# Fitting a nanobody to an EthD family reductase

How does a binder grip a surface made largely of small, greasy side chains, with few polar groups to steer by? That is the problem posed by this mostly helical site on an EthD family reductase from Sphingomonadales.

The target: MPSPVQPSPALIVTYLTHDGAHFDRAYYDEHHMGLAREVWGAHGLTGTEVFYPTDPAQPYACISVLRFRDEAAMAAALADAGTAKLVADVANFTDIVPLNYTAAS

The starting nanobody: EVQLVESGGGLVQPGGSLRLSCAASDYSISIYDFGWYRQAPGKGREFVAAINTGGSTDYADSVKGRFTISRDNSKNTVYLQMNSLRAEDTAVYYCAALDVSDWLKMYWGQGTQVTVSS

Structure prediction before any mutation:
């Protein structure tokens, strides 16, 4: 039976921890995610979710999911001049190099 | 992987000028958006200027009218012309590249120091 819901693209951003890593959750929640909604809200950003580990033995400091209306909207968002500023802001809350990937459901 | 090397920093008096260069090791910079960012001691890294693959530019309000970003694809180099320098422009300046077709990673240079001191 075909699904009545069309999948939407998502950008998945992962921050894999390492010995000595830092991750400023307050900065991330307030400033970085605020900047993401400001820059990408005009490009069909439909949702954001931020996940922090509940167990300190888990390997990720943070995983974020950013959903877009469609692939054209996500492409436009990634091409926006503000995207470079958003990526550059990573240096202000963590020394972790994020692993980002696109997905479709 | 693009490798970026900044040069042109130094000590300059207020009101002076410097031109920063960012030389890329990639054979073509035409697929990257570029920016200059700066970090003063005890401060976060902040946006200065950007230039996209089509040549459109953007500037932080604090440098608008004084700084000019440009690119020369034939020399595989990005420039920041800094005029009318002020003490508050003192910082390490970083060149950054973002591949717009695969934005998964921003590539940074090692930085060049600019010091504006009377």
């Amino acid at each position: 039976m075909p699904s009545p819901v069309q999948p939407s693209p998502a950008l998945i951003v992962t921050y894999l921890t390492h010995d000595g890593a830092h991750f400023d959750r307050a900065y991330y929640d307030e400033h970085h995610m605020g900047l993401a909604r400001e820059v990408w809200g005009a490009h069909g950003l439909t949702g954001t979710e931020v996940f922090y580990p509940t167990d300190p033995a888990q390997p990720y400091a943070c995983i974020s999911v950013l959903r877009f209306r469609d692939e054209a909207a996500m492409a436009a968002a990634l091409a926006d001049a503000g995207t470079a500023k958003l990526v550059a802001d990573v240096a202000n809350f963590t020394d972790i190099v994020p692993l980002n990937y696109t997905a479709a459901s | 992987e693009v490798q970026l090397v900044e040069s042109g920093g130094g000590l300059v008096q207020p009101g002076g000028s410097l031109r920063l260069s960012c030389a890329a090791s990639d054979y073509s910079i035409s697929i990257y958006d570029f920016g200059w960012y700066r970090q003063a001691p005890g401060k976060g890294r902040e946006f200065v200027a950007a230039i996209n693959t089509g040549g459109s530019t953007d500037y932080a309000d604090s440098v608008k009218g004084r700084f000019t970003i440009s690119r020369d694809n034939s020399k595989n180099t990005v420039y920041l012309q800094m005029n009318s320098l002020r003490a508050e422009d003192t910082a390490v300046y970083y060149c950054a590249a973002l591949d717009v077709s695969d934005w998964l990673k921003m590539y940074w240079g090692q930085g060049t120091q600019v010091t504006v001191s009377s």

Every structure and binding effect here is computed, and none is measured. Numbering runs sequentially along each chain, without an antibody scheme. Each candidate makes replacements in the working design, the best nanobody so far.

1. Binder Asp58 forms a salt bridge with target Lys85, and Leu104 touches target Asn100. What's the verdict on D58F/L104V? Much weaker predicted binding, with no reliable pose. Losing the charge pair is a plausible cause, though either replacement could be responsible.

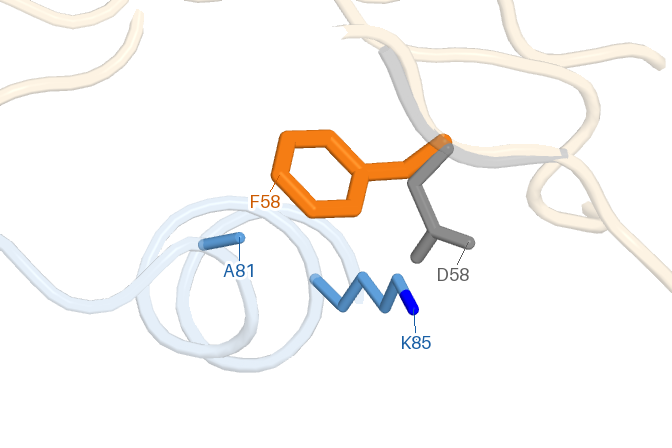
D58F laid onto the earlier pose near target Ala81 and Lys85, with the old side chain gray, the new one orange and target residues blue. In every panel, a dashed line is a polar contact in that particular model; the text follows the consensus of the predictions, so the two can differ.

2. Binder Leu104 meets target Asn100, while Lys105 has no steady partner. Does L104Y/K105I make a better binder? Yes, by prediction, and it becomes the working design. Tyr104 lies against target Leu78 and Thr83 and hydrogen-bonds to the Leu78 backbone; Ile105 finds no lasting contact. A ring with a polar tip may suit this spot, but the pair shares the credit.

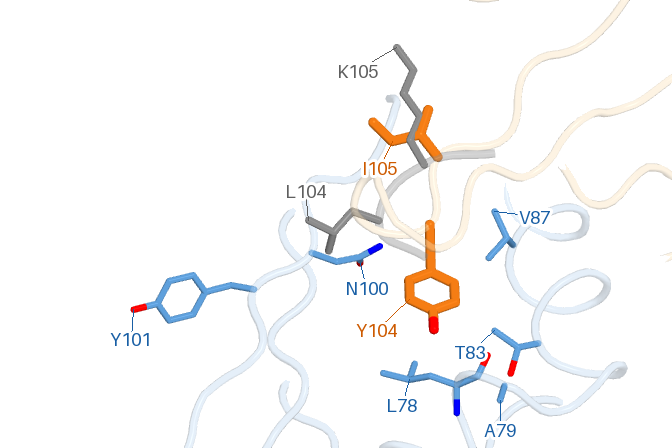
L104Y/K105I with target Leu78, Thr83 and Asn100.

3. Binder Met106 spans target Ala84, Val87 and Ala88. Would M106A make binding worse or better? Far worse, says the model, which finds no convincing pose. In this version of the binder, methionine's reach along the helix seems hard to spare.

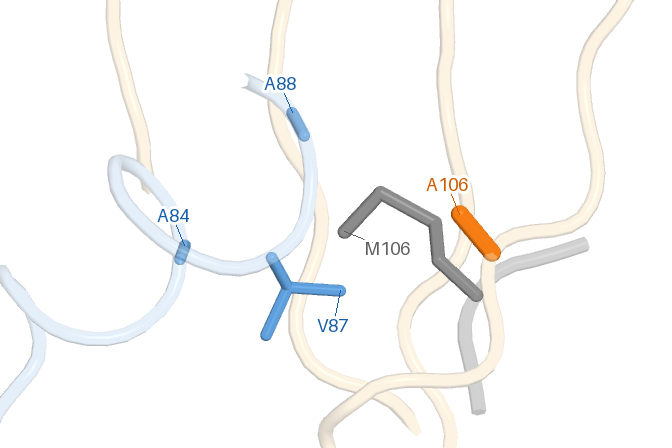
M106A with target Ala84, Val87 and Ala88.

4. Binder Asp58 pairs with target Lys85, Leu98 touches target Ala84 and Val87, and Tyr104 holds target Leu78 and Thr83. Which way does binding go with D58H/L98I/Y104N? Most likely far down, as no dependable complex is predicted. Charge, shape and ring all change together, so the blame can't be divided.

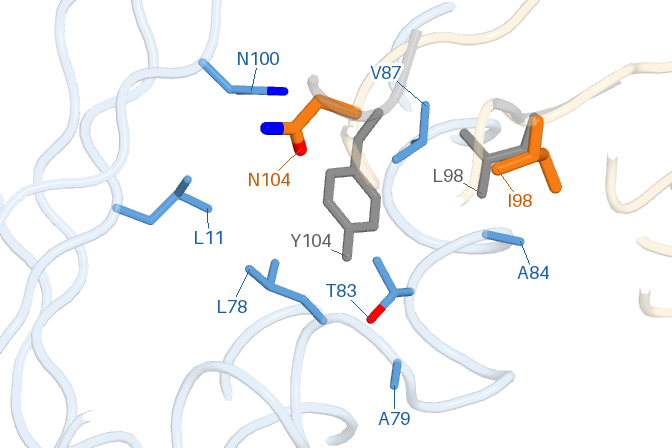
L98I/Y104N laid onto the earlier pose near target Leu78, Thr83, Ala84 and Val87.

5. Binder Ser101 has no regular partner, and Met106 covers target Ala84, Val87 and Ala88. How does S101I/M106A fare? Predicted binding is much weaker and the pose uncertain. Ile101 evidently fails to rescue the shortened side chain at 106.

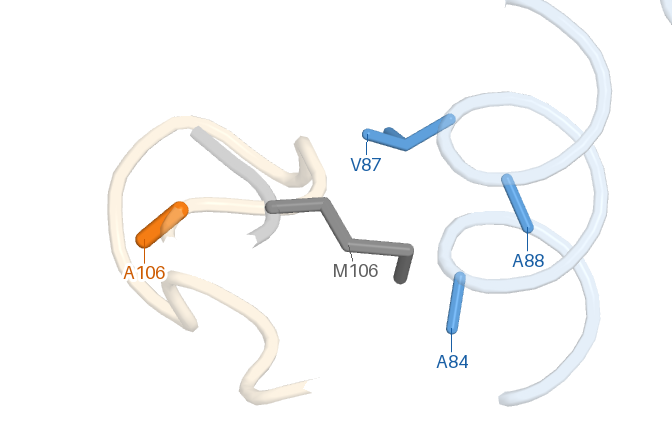
M106A laid onto the earlier pose near target Ala84, Val87 and Ala88.

6. Binder Trp103 now touches target Thr102 and makes a backbone hydrogen bond to target Asn100, while Tyr104 and Met106 lie along the helical surface. Is W103Y/Y104D/M106A a better binder? No, it is computed to be far poorer, with no settled pose. M106A alone was already costly, though aspartate beside target Leu78 may add a penalty.

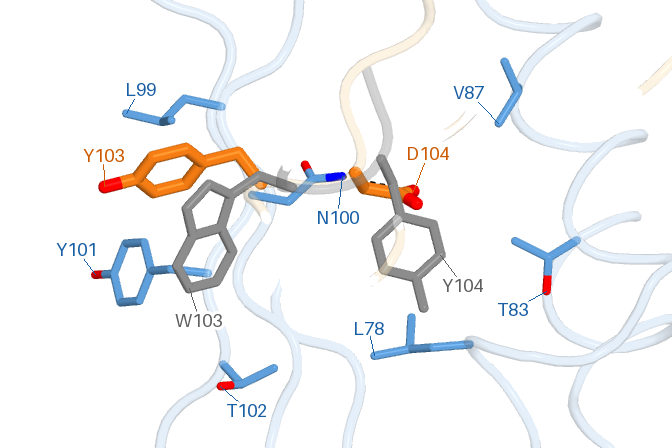
W103Y/Y104D with target Leu78, Thr83, Asn100 and Thr102.

7. Suppose only binder Trp103, beside target Asn100 and Thr102, changes. Would W103F hurt or help? It hurts predicted binding, and the model cannot place the binder with confidence. Phenylalanine lacks tryptophan's ring NH, which might matter here, but the contacts don't establish that.

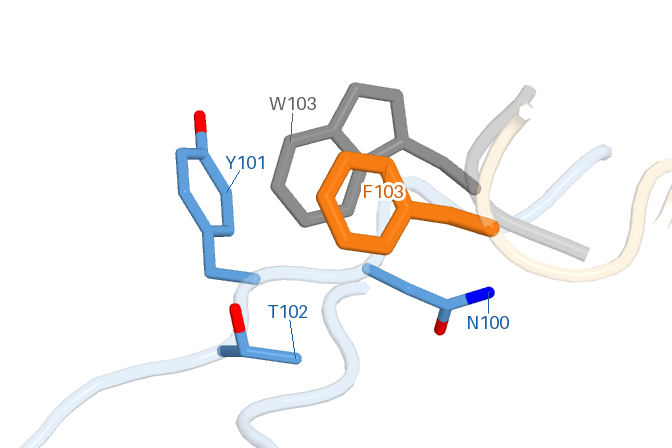
W103F with target Asn100, Tyr101 and Thr102.

8. Binder Asp58 bridges to target Lys85, and Leu98 rests against target Ala84 and Val87. Does binding get worse or better with D58F/L98V? Much worse, in the prediction, with no trustworthy pose. Every candidate lacking Asp58 has failed, suggesting the salt bridge matters, though each carried other replacements.

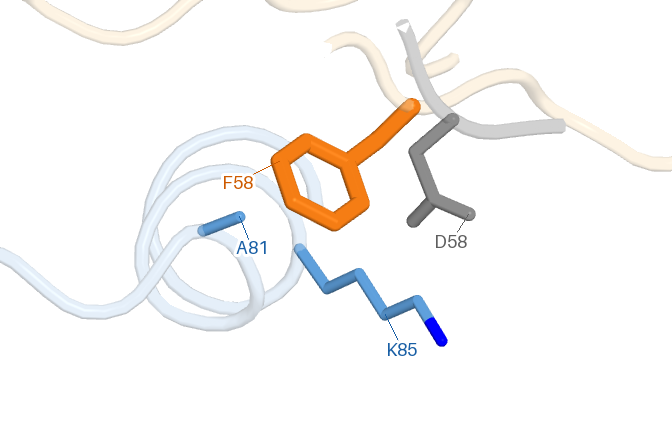
D58F with target Ala81 and Lys85.

9. Binder Ala50 and Gly54 make no steady contact, while Trp103 meets target Asn100 and Thr102. What's the verdict on A50N/G54E/W103H? Stronger predicted binding, so all three enter the working design. His103 keeps the backbone bond to target Asn100, Asn50 grazes target Ala84, and Glu54 has no partner. These contacts don't explain the gain or single out its source.

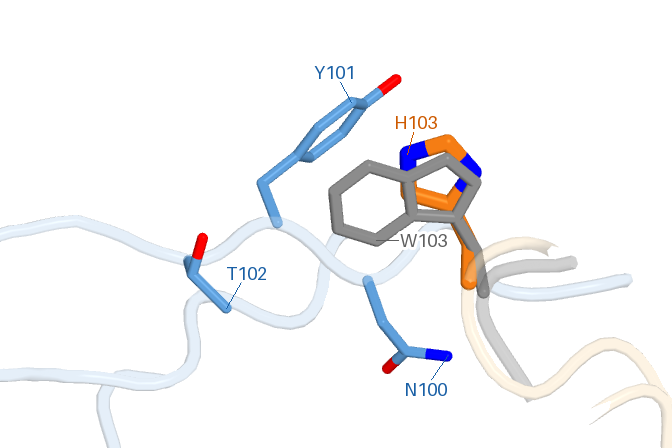
W103H with target Asn100, Tyr101 and Thr102.

10. Binder Leu98 touches target Ala84 and Val87, and Tyr104 sits against target Leu78 and Thr83. Does L98I/Y104L improve on the working design? No, it is a poorer binder in the model. Ile98 keeps only Ala84, while Leu104 reaches target Leu11, Trp40, Leu78 and Asn100. His103 trades its Asn100 bond for contact with target Leu78 and Ala79, so the loop may have shifted unfavorably.

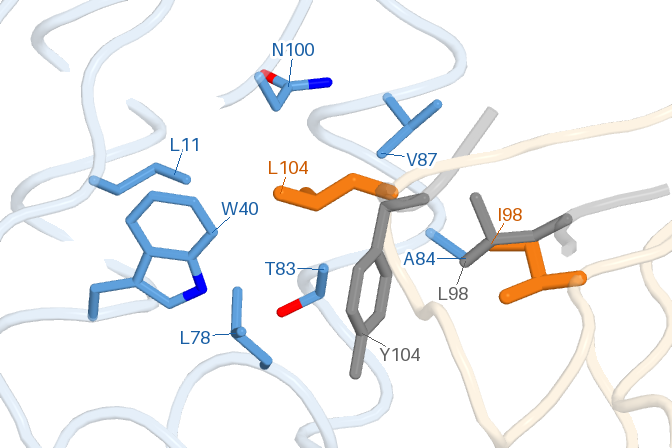
L98I/Y104L with target Leu11, Trp40, Leu78, Ala84 and Val87.

11. Binder Tyr104 covers target Leu78 and Thr83, and Met106 covers target Ala84, Val87 and Ala88. Would Y104K/M106D be worse or better? Far worse, by prediction, and no credible pose emerges. Burying charges against these largely nonpolar residues probably costs too much lost hydration.

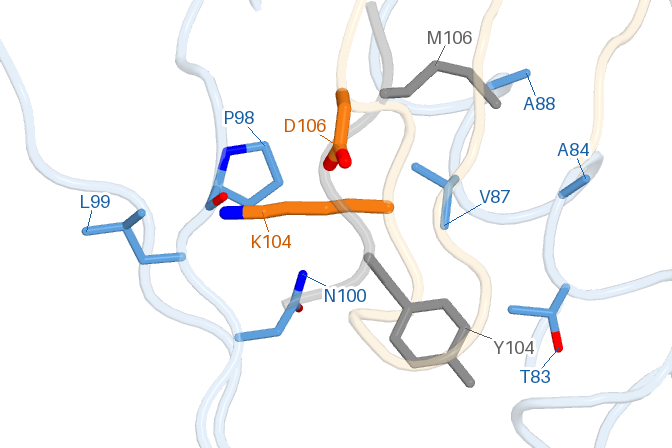
Y104K/M106D laid onto the earlier pose near target Thr83, Ala84, Val87 and Ala88.

12. Binder Asp33, in CDR1, has no steady hold on the target. Which way does D33T move binding? Toward weaker, the model suggests. Thr33 just brushes target Ala84, and His103 loses its backbone bond to target Asn100, though that loss need not be the cause.

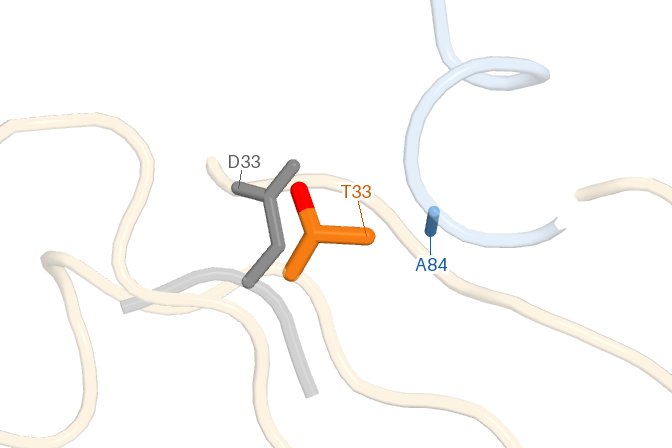
D33T with target Ala84.

13. Binder Met106 still spans target Ala84, Val87 and Ala88. What's the verdict on M106A now? Stronger predicted binding, and it joins the working design. Ala106 keeps Val87, which Tyr104 now also touches; Val100 reaches Ala84; and Leu98 moves from Ala84 and Val87 to Ala88. Binder Tyr37 loses its hydrogen bond to the Ala84 backbone. Since this replacement failed before A50N/G54E/W103H, those changes apparently let the binder settle differently around a small side chain.

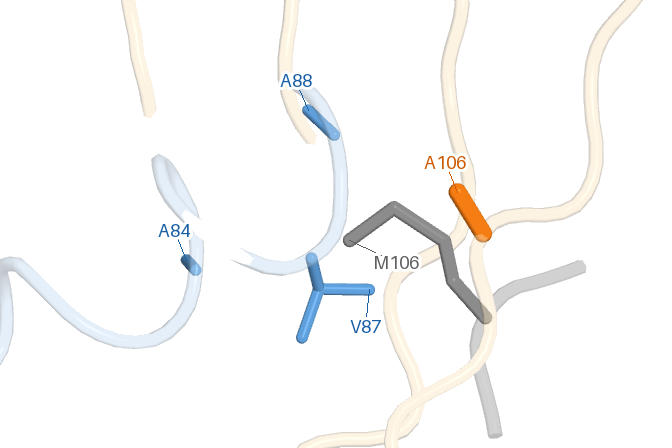
M106A with target Ala84, Val87 and Ala88.

14. Binder Tyr32 has no steady contact, Asp33 now skims target Ala84, and Tyr104 touches target Leu78, Thr83 and Val87. Is Y32F/D33T/Y104L a better binder? No, it is predicted to be on par, so the working design stays. Phe32 and Thr33 add little. Leu104 exchanges Thr83 for target Leu11 and Asn100, Leu98 regains Ala84, and Ile105 meets target Pro98, apparently an even trade.

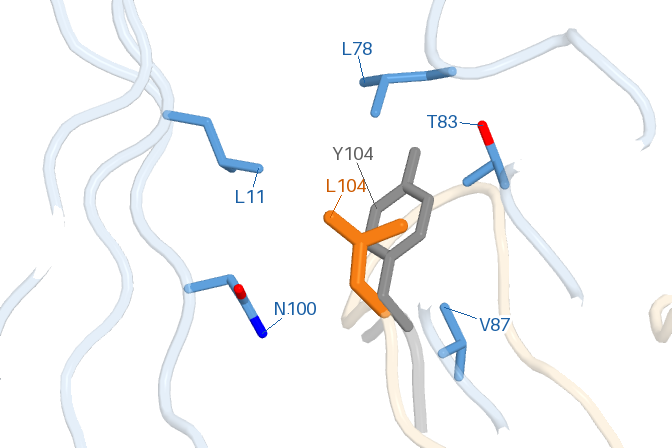
Y104L with target Leu11, Leu78, Thr83, Val87 and Asn100.

15. Binder Asn50 grazes target Ala84, Leu98 touches target Ala88, and Tyr104 covers target Leu78, Thr83 and Val87. Would N50I/L98Y/Y104E hurt or help? It hurts predicted binding badly, leaving no reliable pose. Crowding at 98 and a buried charge at 104 are both plausible causes.

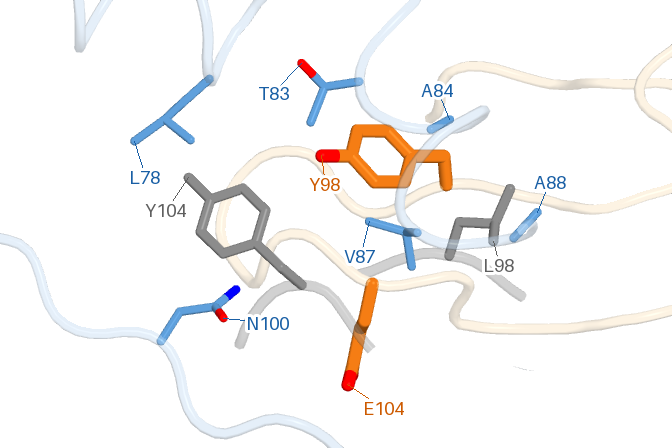
L98Y/Y104E with target Leu78, Thr83, Val87 and Ala88.

16. Take binder Tyr104 alone, against target Leu78, Thr83 and Val87. Does binding get worse or better with Y104L? Most likely neither, the model says, and tyrosine stays. Leu104 contacts target Leu11, Leu78, Val87 and Asn100, and Ile105 gains target Pro98. Hydrophobic bulk seems sufficient here, without a ring or hydroxyl.

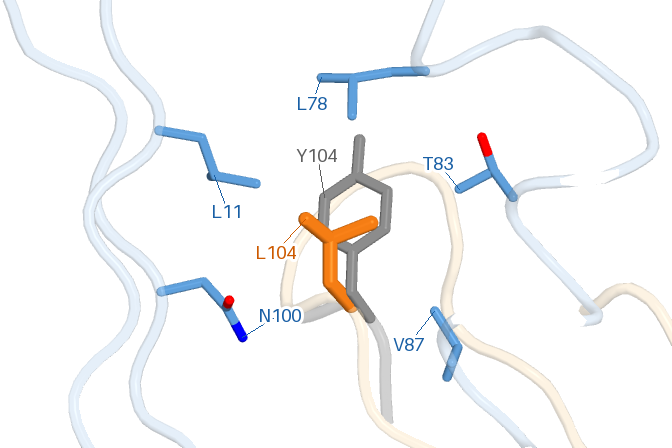
Y104L with target Leu11, Leu78, Thr83, Val87 and Asn100.

17. Binder Asp33 lightly touches target Ala84. What's the verdict on D33T in this setting? No real change in predicted binding, so aspartate stays. Thr33 is equally peripheral, Leu98 gains Ala84, and His103 again loses its bond to target Asn100. That bond therefore seems dispensable here.

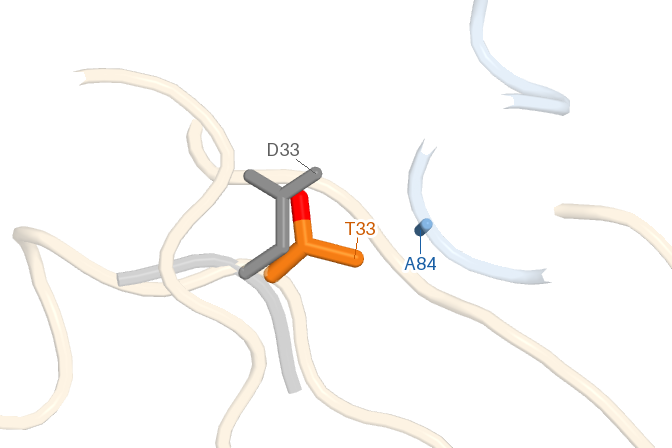
D33T with target Ala84.

18. Binder Val100, Ile105 and Ala106 touch target Ala84, Val97 and Val87, respectively. Does V100F/I105F/A106I make a better binder? No, a far poorer one by prediction, with no believable pose. Enlarging all three may overfill a close fit.

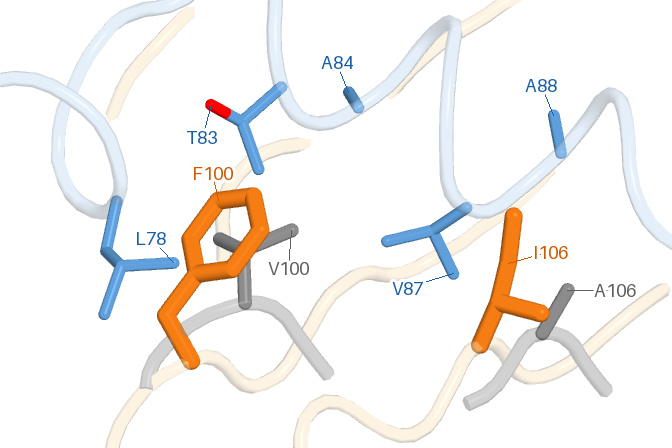
V100F/A106I with target Thr83, Ala84, Val87 and Ala88.

The best design is candidate 13, carrying A50N/G54E/W103H/L104Y/K105I/M106A. It is predicted to bind far better than the start, although its modelled interface is only moderately confident.

Its sequence: EVQLVESGGGLVQPGGSLRLSCAASDYSISIYDFGWYRQAPGKGREFVANINTEGSTDYADSVKGRFTISRDNSKNTVYLQMNSLRAEDTAVYYCAALDVSDHYIAYWGQGTQVTVSS

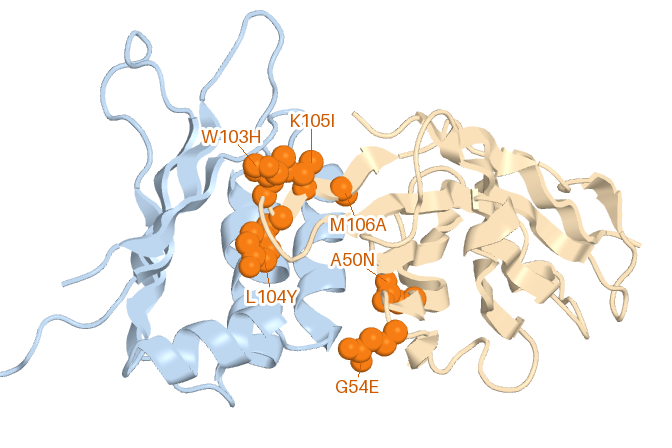
The final complex, with the target pale blue, the binder pale orange and side chains that differ from the start as orange spheres.

For this target, the predictions favor a snug, mostly nonpolar cover over the helix bearing Ala84, Val87 and Ala88. Binder Leu98, Val100 and Ala106 supply it from CDR3, with Tyr37 and Trp108 from the framework. Position 104 suits a sizeable hydrophobe, tyrosine or leucine, against target Leu78, while Ile105 meets target Val97. Alanine beats methionine at 106 only once A50N/G54E/W103H is present.

Around that core, the favored design keeps binder Asp58 and Phe47 against target Lys85, with backbone hydrogen bonds from binder Arg45 to target Asn92 and from binder His103 to target Asn100. The predictions argue against phenylalanine at 103 and, less cleanly because these came in combinations, against losing the acid at 58, putting charges at 104 or 106, altering Leu98, or enlarging several CDR3 side chains at once.